Biochemist: The target is the antitermination protein NusG from Bacteroidota: MSTKWYAIYTRPRWEKKVHGLLSQKGIESYCPLNKIRRKWSDRIKLIEEPLFKSYVFVKVTDEDRTAVRMTNGVVNFVYWNGKPGVIKDKEIQSIQKFLGEYENVSLIKMDLQKDDRVVVAAGPLMDQEGKVIEVKNKVAKVVIESLGYILVADIDKNNLISI

The starting design is a 67-residue minibinder: GEEEQRLGFMMFLFMAKISTLMNELPDFDFDELMALMEKYGKEFPKNPEATAKEMEELIEEIERRLQ

Folding the sequences together gives this model.
Amino acid sequence: MSTKWYAIYTRPRWEKKVHGLLSQKGIESYCPLNKIRRKWSDRIKLIEEPLFKSYVFVKVTDEDRTAVRMTNGVVNFVYWNGKPGVIKDKEIQSIQKFLGEYENVSLIKMDLQKDDRVVVAAGPLMDQEGKVIEVKNKVAKVVIESLGYILVADIDKNNLISI
Amino acid sequence: GEEEQRLGFMMFLFMAKISTLMNELPDFDFDELMALMEKYGKEFPKNPEATAKEMEELIEEIERRLQ
């Protein structure tokens, strides 16, 4: 029986707890964490918080779905057309690579800005296309289209090629 | 097929965005969030373009409320 990726809803602020509980059951899960620099008194701290609030991804067989549902803090699977929606490995891998390479990722609506279109020339998101929404000295904020127009990252300008 | 899988992932990302924004509302209602997720899970497969537009409009409304 092959495992498949699914998304599940959790109770608010239970994302990391659910991930931990699933791990204790030997169930593979992924809670995407965004790395955020925050001012804390007189210093800057790196904090990791869920990129998607109330969401965790699980990789399970169909037989394991009940064990996931019975885990404390899990509300249900995300449904597509009457049954739990399957997510491709490559889509999960794209999120993992994106968050592993970039910080201060935000979820924003793309559109309304007519910026240069670019392709990422290096790194784990190489060959991904996107739209520049802000240009800074060393980096540009780019919306990555292959991830549904809602992920924005600061990407080194040297790693972008105008199309 | 591959197009259906792409649309499914797009729906998941829109749902994740709505969930993340609603979690930040001072009057956040988790039952309302769950009802929206159930609604969109049924509607998105049937009419992806119209449902995506509706979800985008909801995102914009929530973003205005958070400002």

Where do they meet?

Structural biologist: The binder's first helix runs across NusG's Trp80, Ile87, Phe52, Tyr55 and Lys53. Its second covers the target's Tyr9 and Pro12, and its third reaches Lys109. All structures and changes in binding here are computed, not measured.

Biochemist: The first trial is Gly8Phe, in helix 1. How does it fare?

Structural biologist: It is computed to be strongly favorable. Glycine only grazes the target's Trp80, whereas phenylalanine rests against Val78, Trp80, Gly85, Val86 and Ile87, probably filling a vacant hydrophobic hollow. The binder's Phe12 also gains contact with NusG's Phe52. This becomes the current lead, the parent and benchmark for later variants until it is beaten.

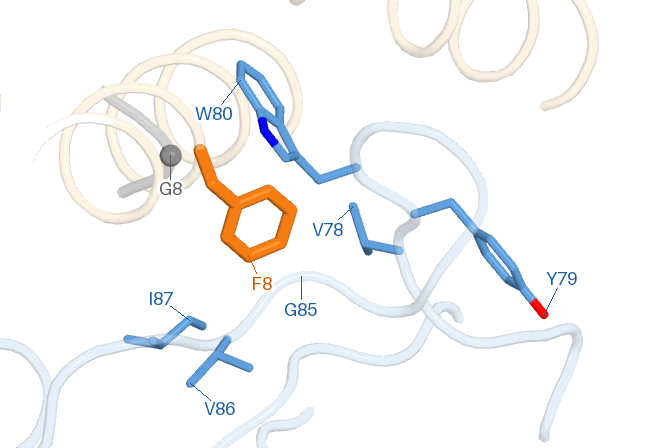
Gly8Phe, with the old residue gray, the new orange, and target residues including Val78, Trp80 and Ile87 blue. The close-ups each come from a single predicted structure, whose polar contacts are dashed; some don't hold up in repeat predictions, and the text doesn't count them.

Biochemist: What about Ala16Met, further along that helix?

Structural biologist: That is computed to be strongly unfavorable. Both residues touch the target's Phe52 and Tyr55, but with methionine the binder's Phe8 loses NusG's Ile87, and its Phe12 shifts from Phe52 to Val78 and Ile87. The longer side chain may wedge the helix out of place.

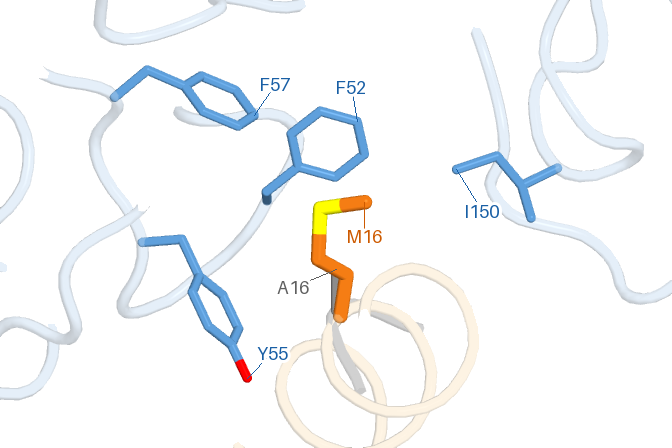
Ala16Met beside the target's Phe52, Tyr55, Phe57 and Ile150.

Biochemist: And Met37Gln, in helix 2?

Structural biologist: It comes out neutral, so the current lead stays. Glutamine keeps methionine's contact with NusG's Tyr9, adds Val78 and hydrogen-bonds to Tyr55. Losses elsewhere, including a salt bridge from binder Glu2 to target Lys88, may offset those gains.

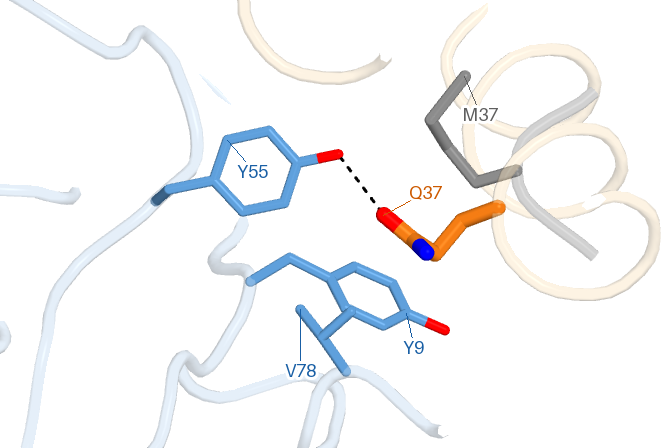
Met37Gln with the target's Tyr9, Tyr55 and Val78.

Biochemist: How do Leu13Met in helix 1 and Phe30Tyr in helix 2 do together?

Structural biologist: The pair is computed to be unfavorable. Met13 retains the target's Phe52 and Ile150 and adds Leu151. Tyr30 retains NusG's Arg11, Pro12 and Val75 and adds a hydrogen bond to the Thr10 backbone. These contacts don't explain the decline.

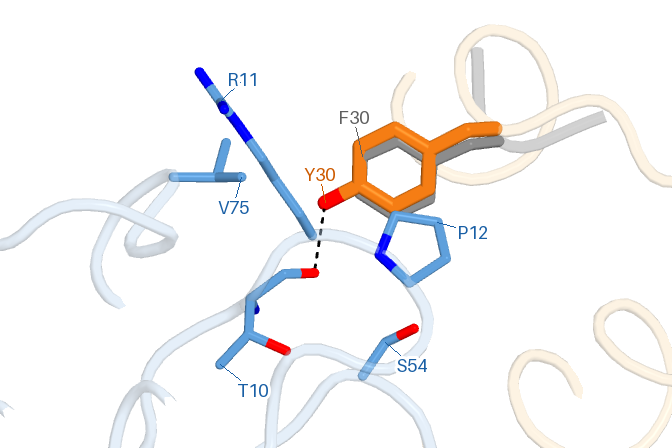
Phe30Tyr near the target's Thr10, Arg11, Pro12 and Val75.

Biochemist: What does Met37Tyr do?

Structural biologist: Its computed effect is unfavorable. The ring keeps NusG's Tyr9 and reaches Tyr55, but helix 1 gives up contacts with the target's Tyr55, Leu107 and Ile108. Since glutamine is tolerated, rigid bulk seems a likelier problem than polarity.

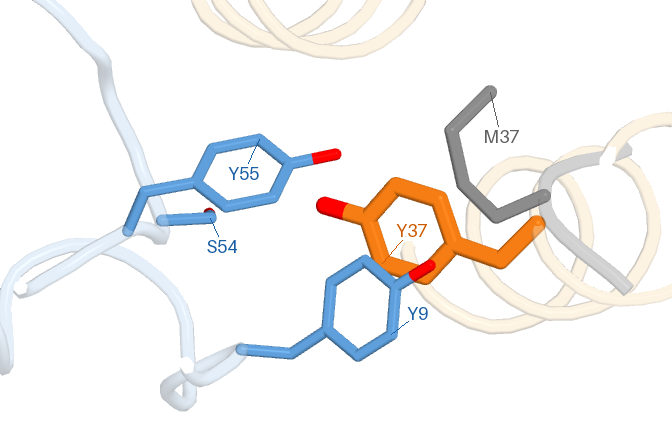
Met37Tyr beside the target's Tyr9, Ser54 and Tyr55.

Biochemist: And Leu7Phe in helix 1 with Pro45Ser in helix 2?

Structural biologist: Together they are computed to be highly unfavorable. Both original residues lean on NusG's Trp80, and the proline also meets Asn81. The variant sits differently, with Phe7 against the target's Leu107 and Tyr149 and Ser45 lacking a stable partner. Either mutation could be responsible.

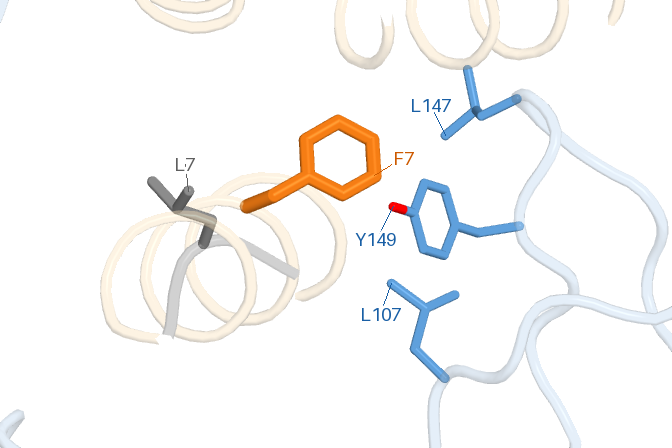
Leu7Phe near the target's Leu107 and Tyr149, with the old binder overlaid on the new pose.

Biochemist: What happens with Phe8Ile?

Structural biologist: The computed change is very unfavorable. Phenylalanine spans the target patch from Val78 to Ile87, but with isoleucine the binder cannot be placed reliably. Hydrophobicity alone apparently doesn't replace a broad, flat ring.

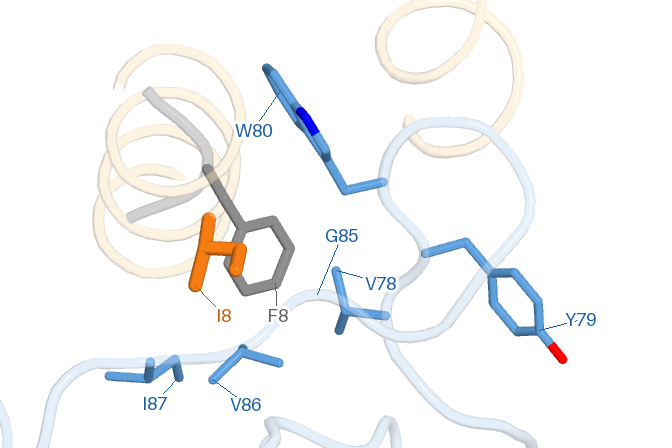
Phe8Ile overlaid on the earlier pose, by the target's Val78, Trp80 and Ile87.

Biochemist: How about Met15Val, also in helix 1?

Structural biologist: It is computed to be sharply unfavorable, with no dependable binding arrangement. Methionine only brushes NusG's Tyr9, Tyr55 and Val78, so its contacts explain little. Valine's weaker preference for helices might contribute.

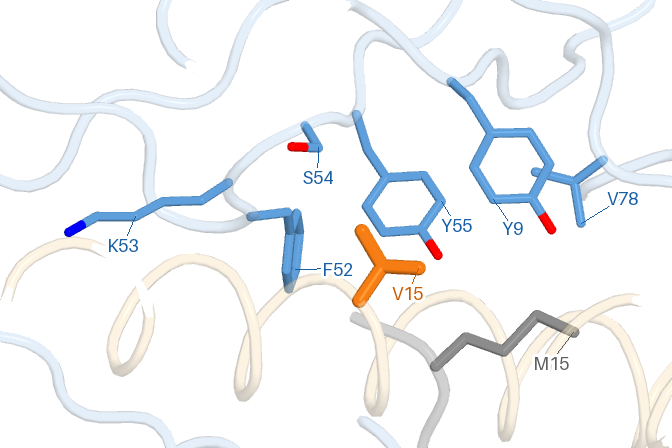
Met15Val overlaid on the earlier pose, near the target's Tyr9, Tyr55 and Val78.

Biochemist: And Phe8Met combined with Glu63Gln, in helix 3?

Structural biologist: Strongly unfavorable, as computed, and the binder's position becomes uncertain. Glu63 hardly reaches NusG's Lys109, so losing the ring beside the target's Trp80 is the likelier cause, though this trial doesn't separate them.

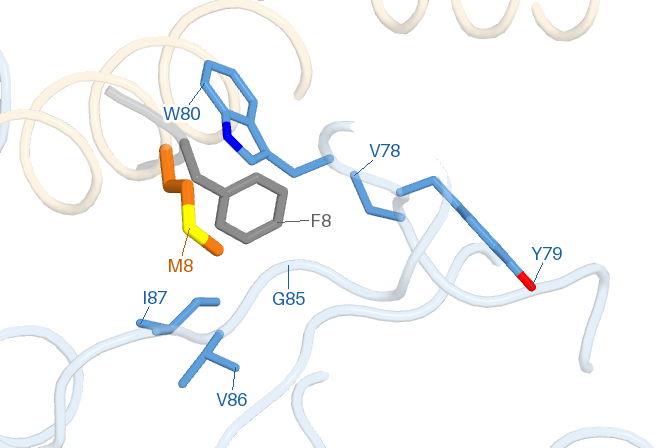
Phe8Met overlaid on the earlier pose, by the target's Val78, Trp80 and Ile87.

Biochemist: What comes of Ser19Asp, in helix 1?

Structural biologist: This mutation is computed to be unfavorable. Serine hydrogen-bonds to the backbone of NusG's Lys53 and touches Tyr55. Aspartate bonds to Tyr55 instead, and the binder's Thr20 loses its own bond to that backbone. Serine's hydroxyl can donate a hydrogen bond while a carboxylate cannot, which may explain the rearrangement.

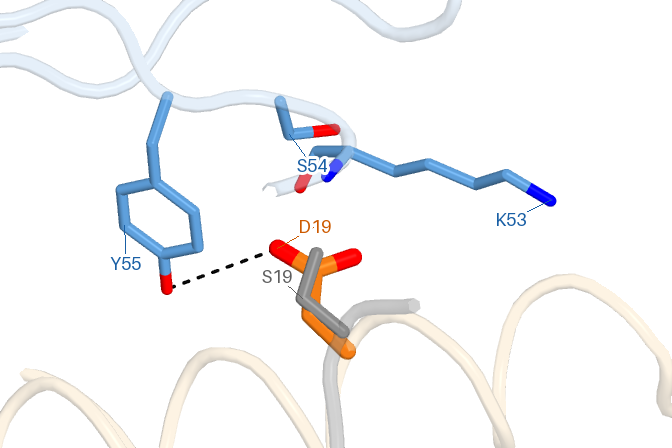
Ser19Asp with the target's Lys53, Ser54 and Tyr55.

Biochemist: What of Phe8Val with Asn23Ile, late in helix 1?

Structural biologist: The combination is computed to be very unfavorable. Valine keeps the target's Trp80 and Gly85 but misses Val78, Val86 and Ile87, while isoleucine touches NusG's Lys53 as asparagine does. The smaller footprint at position 8 is a plausible cause, though both mutations may matter.

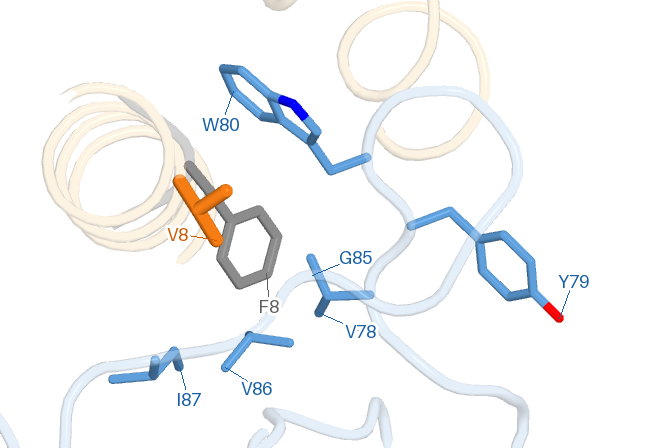
Phe8Val among the target's Val78, Trp80, Gly85 and Ile87.

Biochemist: And Ala16Leu plus Ser19Gln?

Structural biologist: They are computed to be highly unfavorable, and the binder settles differently. Residue 16 leaves NusG's Phe52 and Tyr55 for Glu91 and Ile95, while residue 19 loses the Lys53 backbone and finds no lasting partner. Larger side chains probably cannot fit the original arrangement.

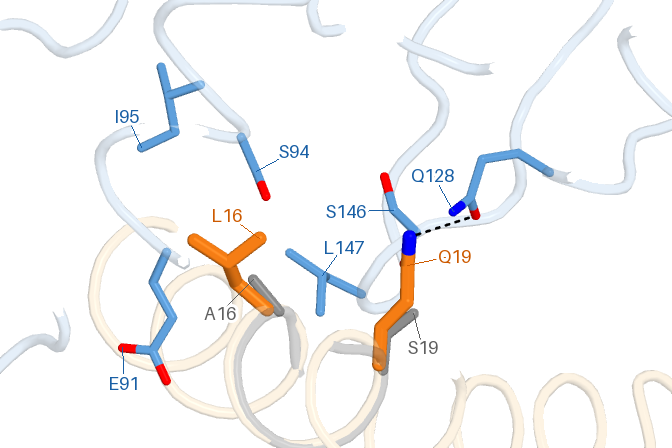
Ala16Leu and Ser19Gln with the target's Glu91 and Ile95, the old binder overlaid on the new pose.

Biochemist: How about Gln5Met in helix 1 with Phe28Trp in the following loop?

Structural biologist: The computed outcome is strongly unfavorable. In the current lead, Gln5 lies against NusG's Lys88 and Phe28 against its Pro12. The variant has no trustworthy placement, leaving the cause unresolved.

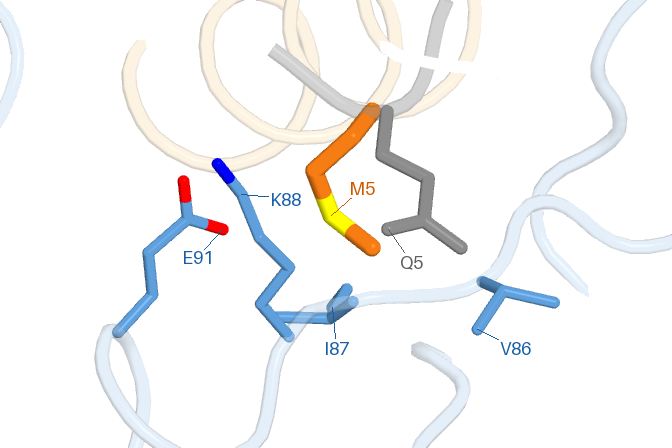
Gln5Met overlaid on the earlier pose, near the target's Val86 and Lys88.

Biochemist: What does Phe12Lys do in helix 1?

Structural biologist: It is computed to be very unfavorable. Phenylalanine nestles among the target's Ala7, Phe52, Tyr55 and Phe57, and with lysine no convincing complex emerges. Burying a charge in that aromatic patch is probably costly.

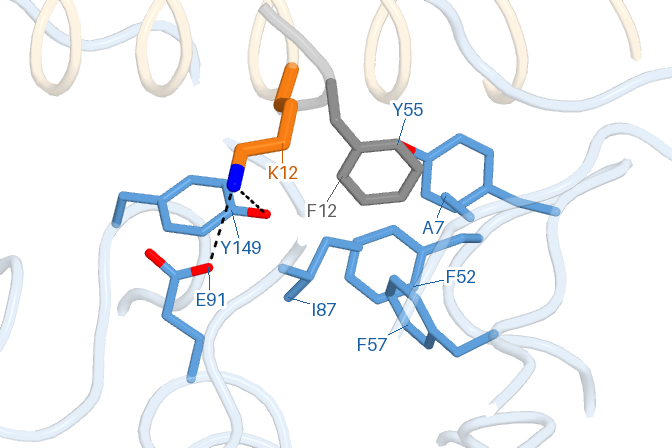
Phe12Lys with the target's Ala7, Phe52, Tyr55 and Phe57.

Biochemist: And Asn23Gly?

Structural biologist: Sharply unfavorable, by computation. Asparagine's contact with NusG's Lys53 disappears, and the binder's Thr20 loses both its bond to the Lys53 backbone and its contact with Leu107. Glycine may loosen this end of the helix.

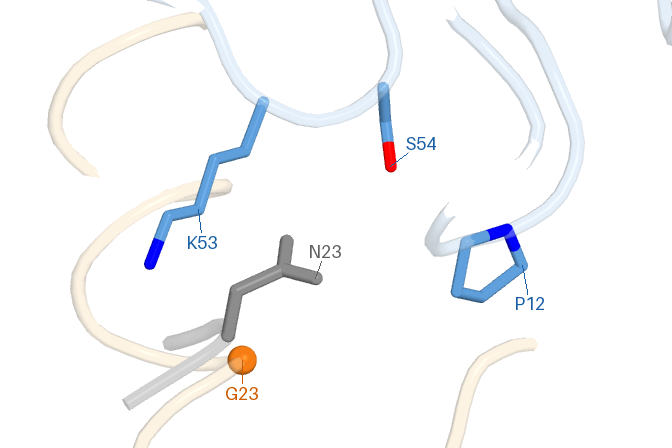
Asn23Gly near the target's Pro12, Lys53 and Ser54.

Biochemist: How does Phe8Val fare alongside Phe30Met?

Structural biologist: That pairing is computed to be highly unfavorable. It removes the rings facing the target's Trp80 and Pro12 regions, and the binder's placement becomes unreliable. Neither mutation's share can be isolated.

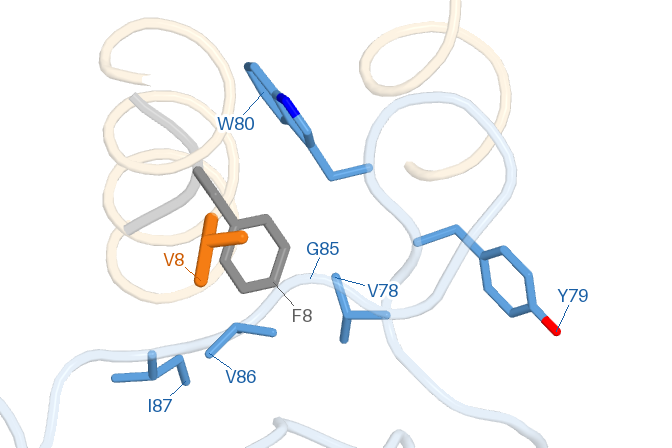
Phe8Val overlaid on the earlier pose, by the target's Val78, Trp80 and Ile87.

Biochemist: What about Phe14Arg with Thr20Asn, both in helix 1?

Structural biologist: The pair is computed to be favorable and joins the current lead. Phe14 only skims NusG's Ile150, and arginine makes no consistent contact. Asn20 keeps threonine's bond to the target's Lys53 backbone and adds one to the Leu51 backbone, though contact with Leu107 is lost. The extra bond may help, as may replacing a little-used hydrophobic group, but neither mutation appears alone.

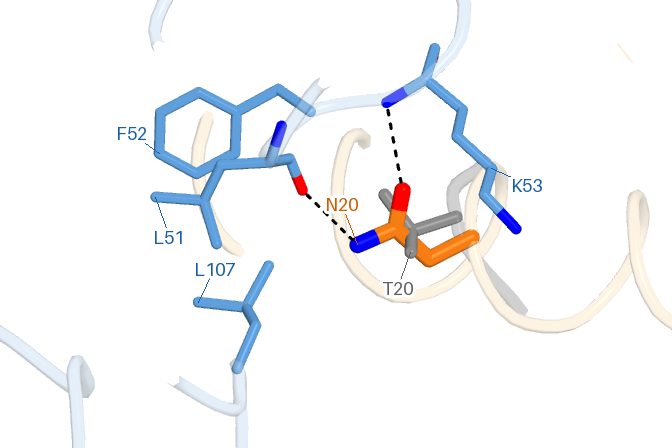
Thr20Asn with the target's Leu51, Phe52, Lys53 and Leu107.

Biochemist: Which design ranks highest overall?

Structural biologist: The one carrying Gly8Phe, Phe14Arg and Thr20Asn, computed to be far more favorable than the start, with a confidently predicted interface: GEEEQRLFFMMFLRMAKISNLMNELPDFDFDELMALMEKYGKEFPKNPEATAKEMEELIEEIERRLQ

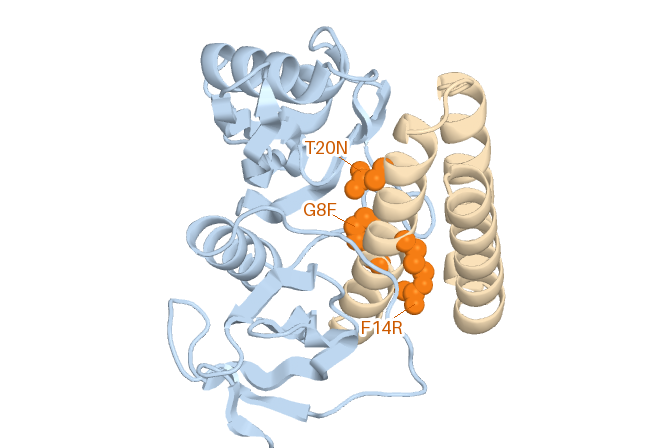
The final complex, with the target pale blue, the binder pale orange and the mutated side chains as orange spheres.

Biochemist: So what does this target want from a binder?

Structural biologist: The predictions favor phenylalanine at binder position 8, against NusG's Trp80 and Ile87, and at 12, against its Phe52 and Tyr55. Further along, they prefer a small alanine at 16, then neutral polar side chains, Ser19, Asn20 and Asn23, along the target's Lys53 loop, with the first two bonding to its backbone. Asn20 is supported only in company with Arg14.

They also favor keeping the binder's Met15 and, on evidence from paired mutations, Leu7, Phe28, Phe30 and Pro45. Position 37 accepts methionine or glutamine. They disfavor glycine or aliphatic replacements at 8, lysine at 12, bulk at 16, aspartate at 19, glycine at 23 and tyrosine at 37.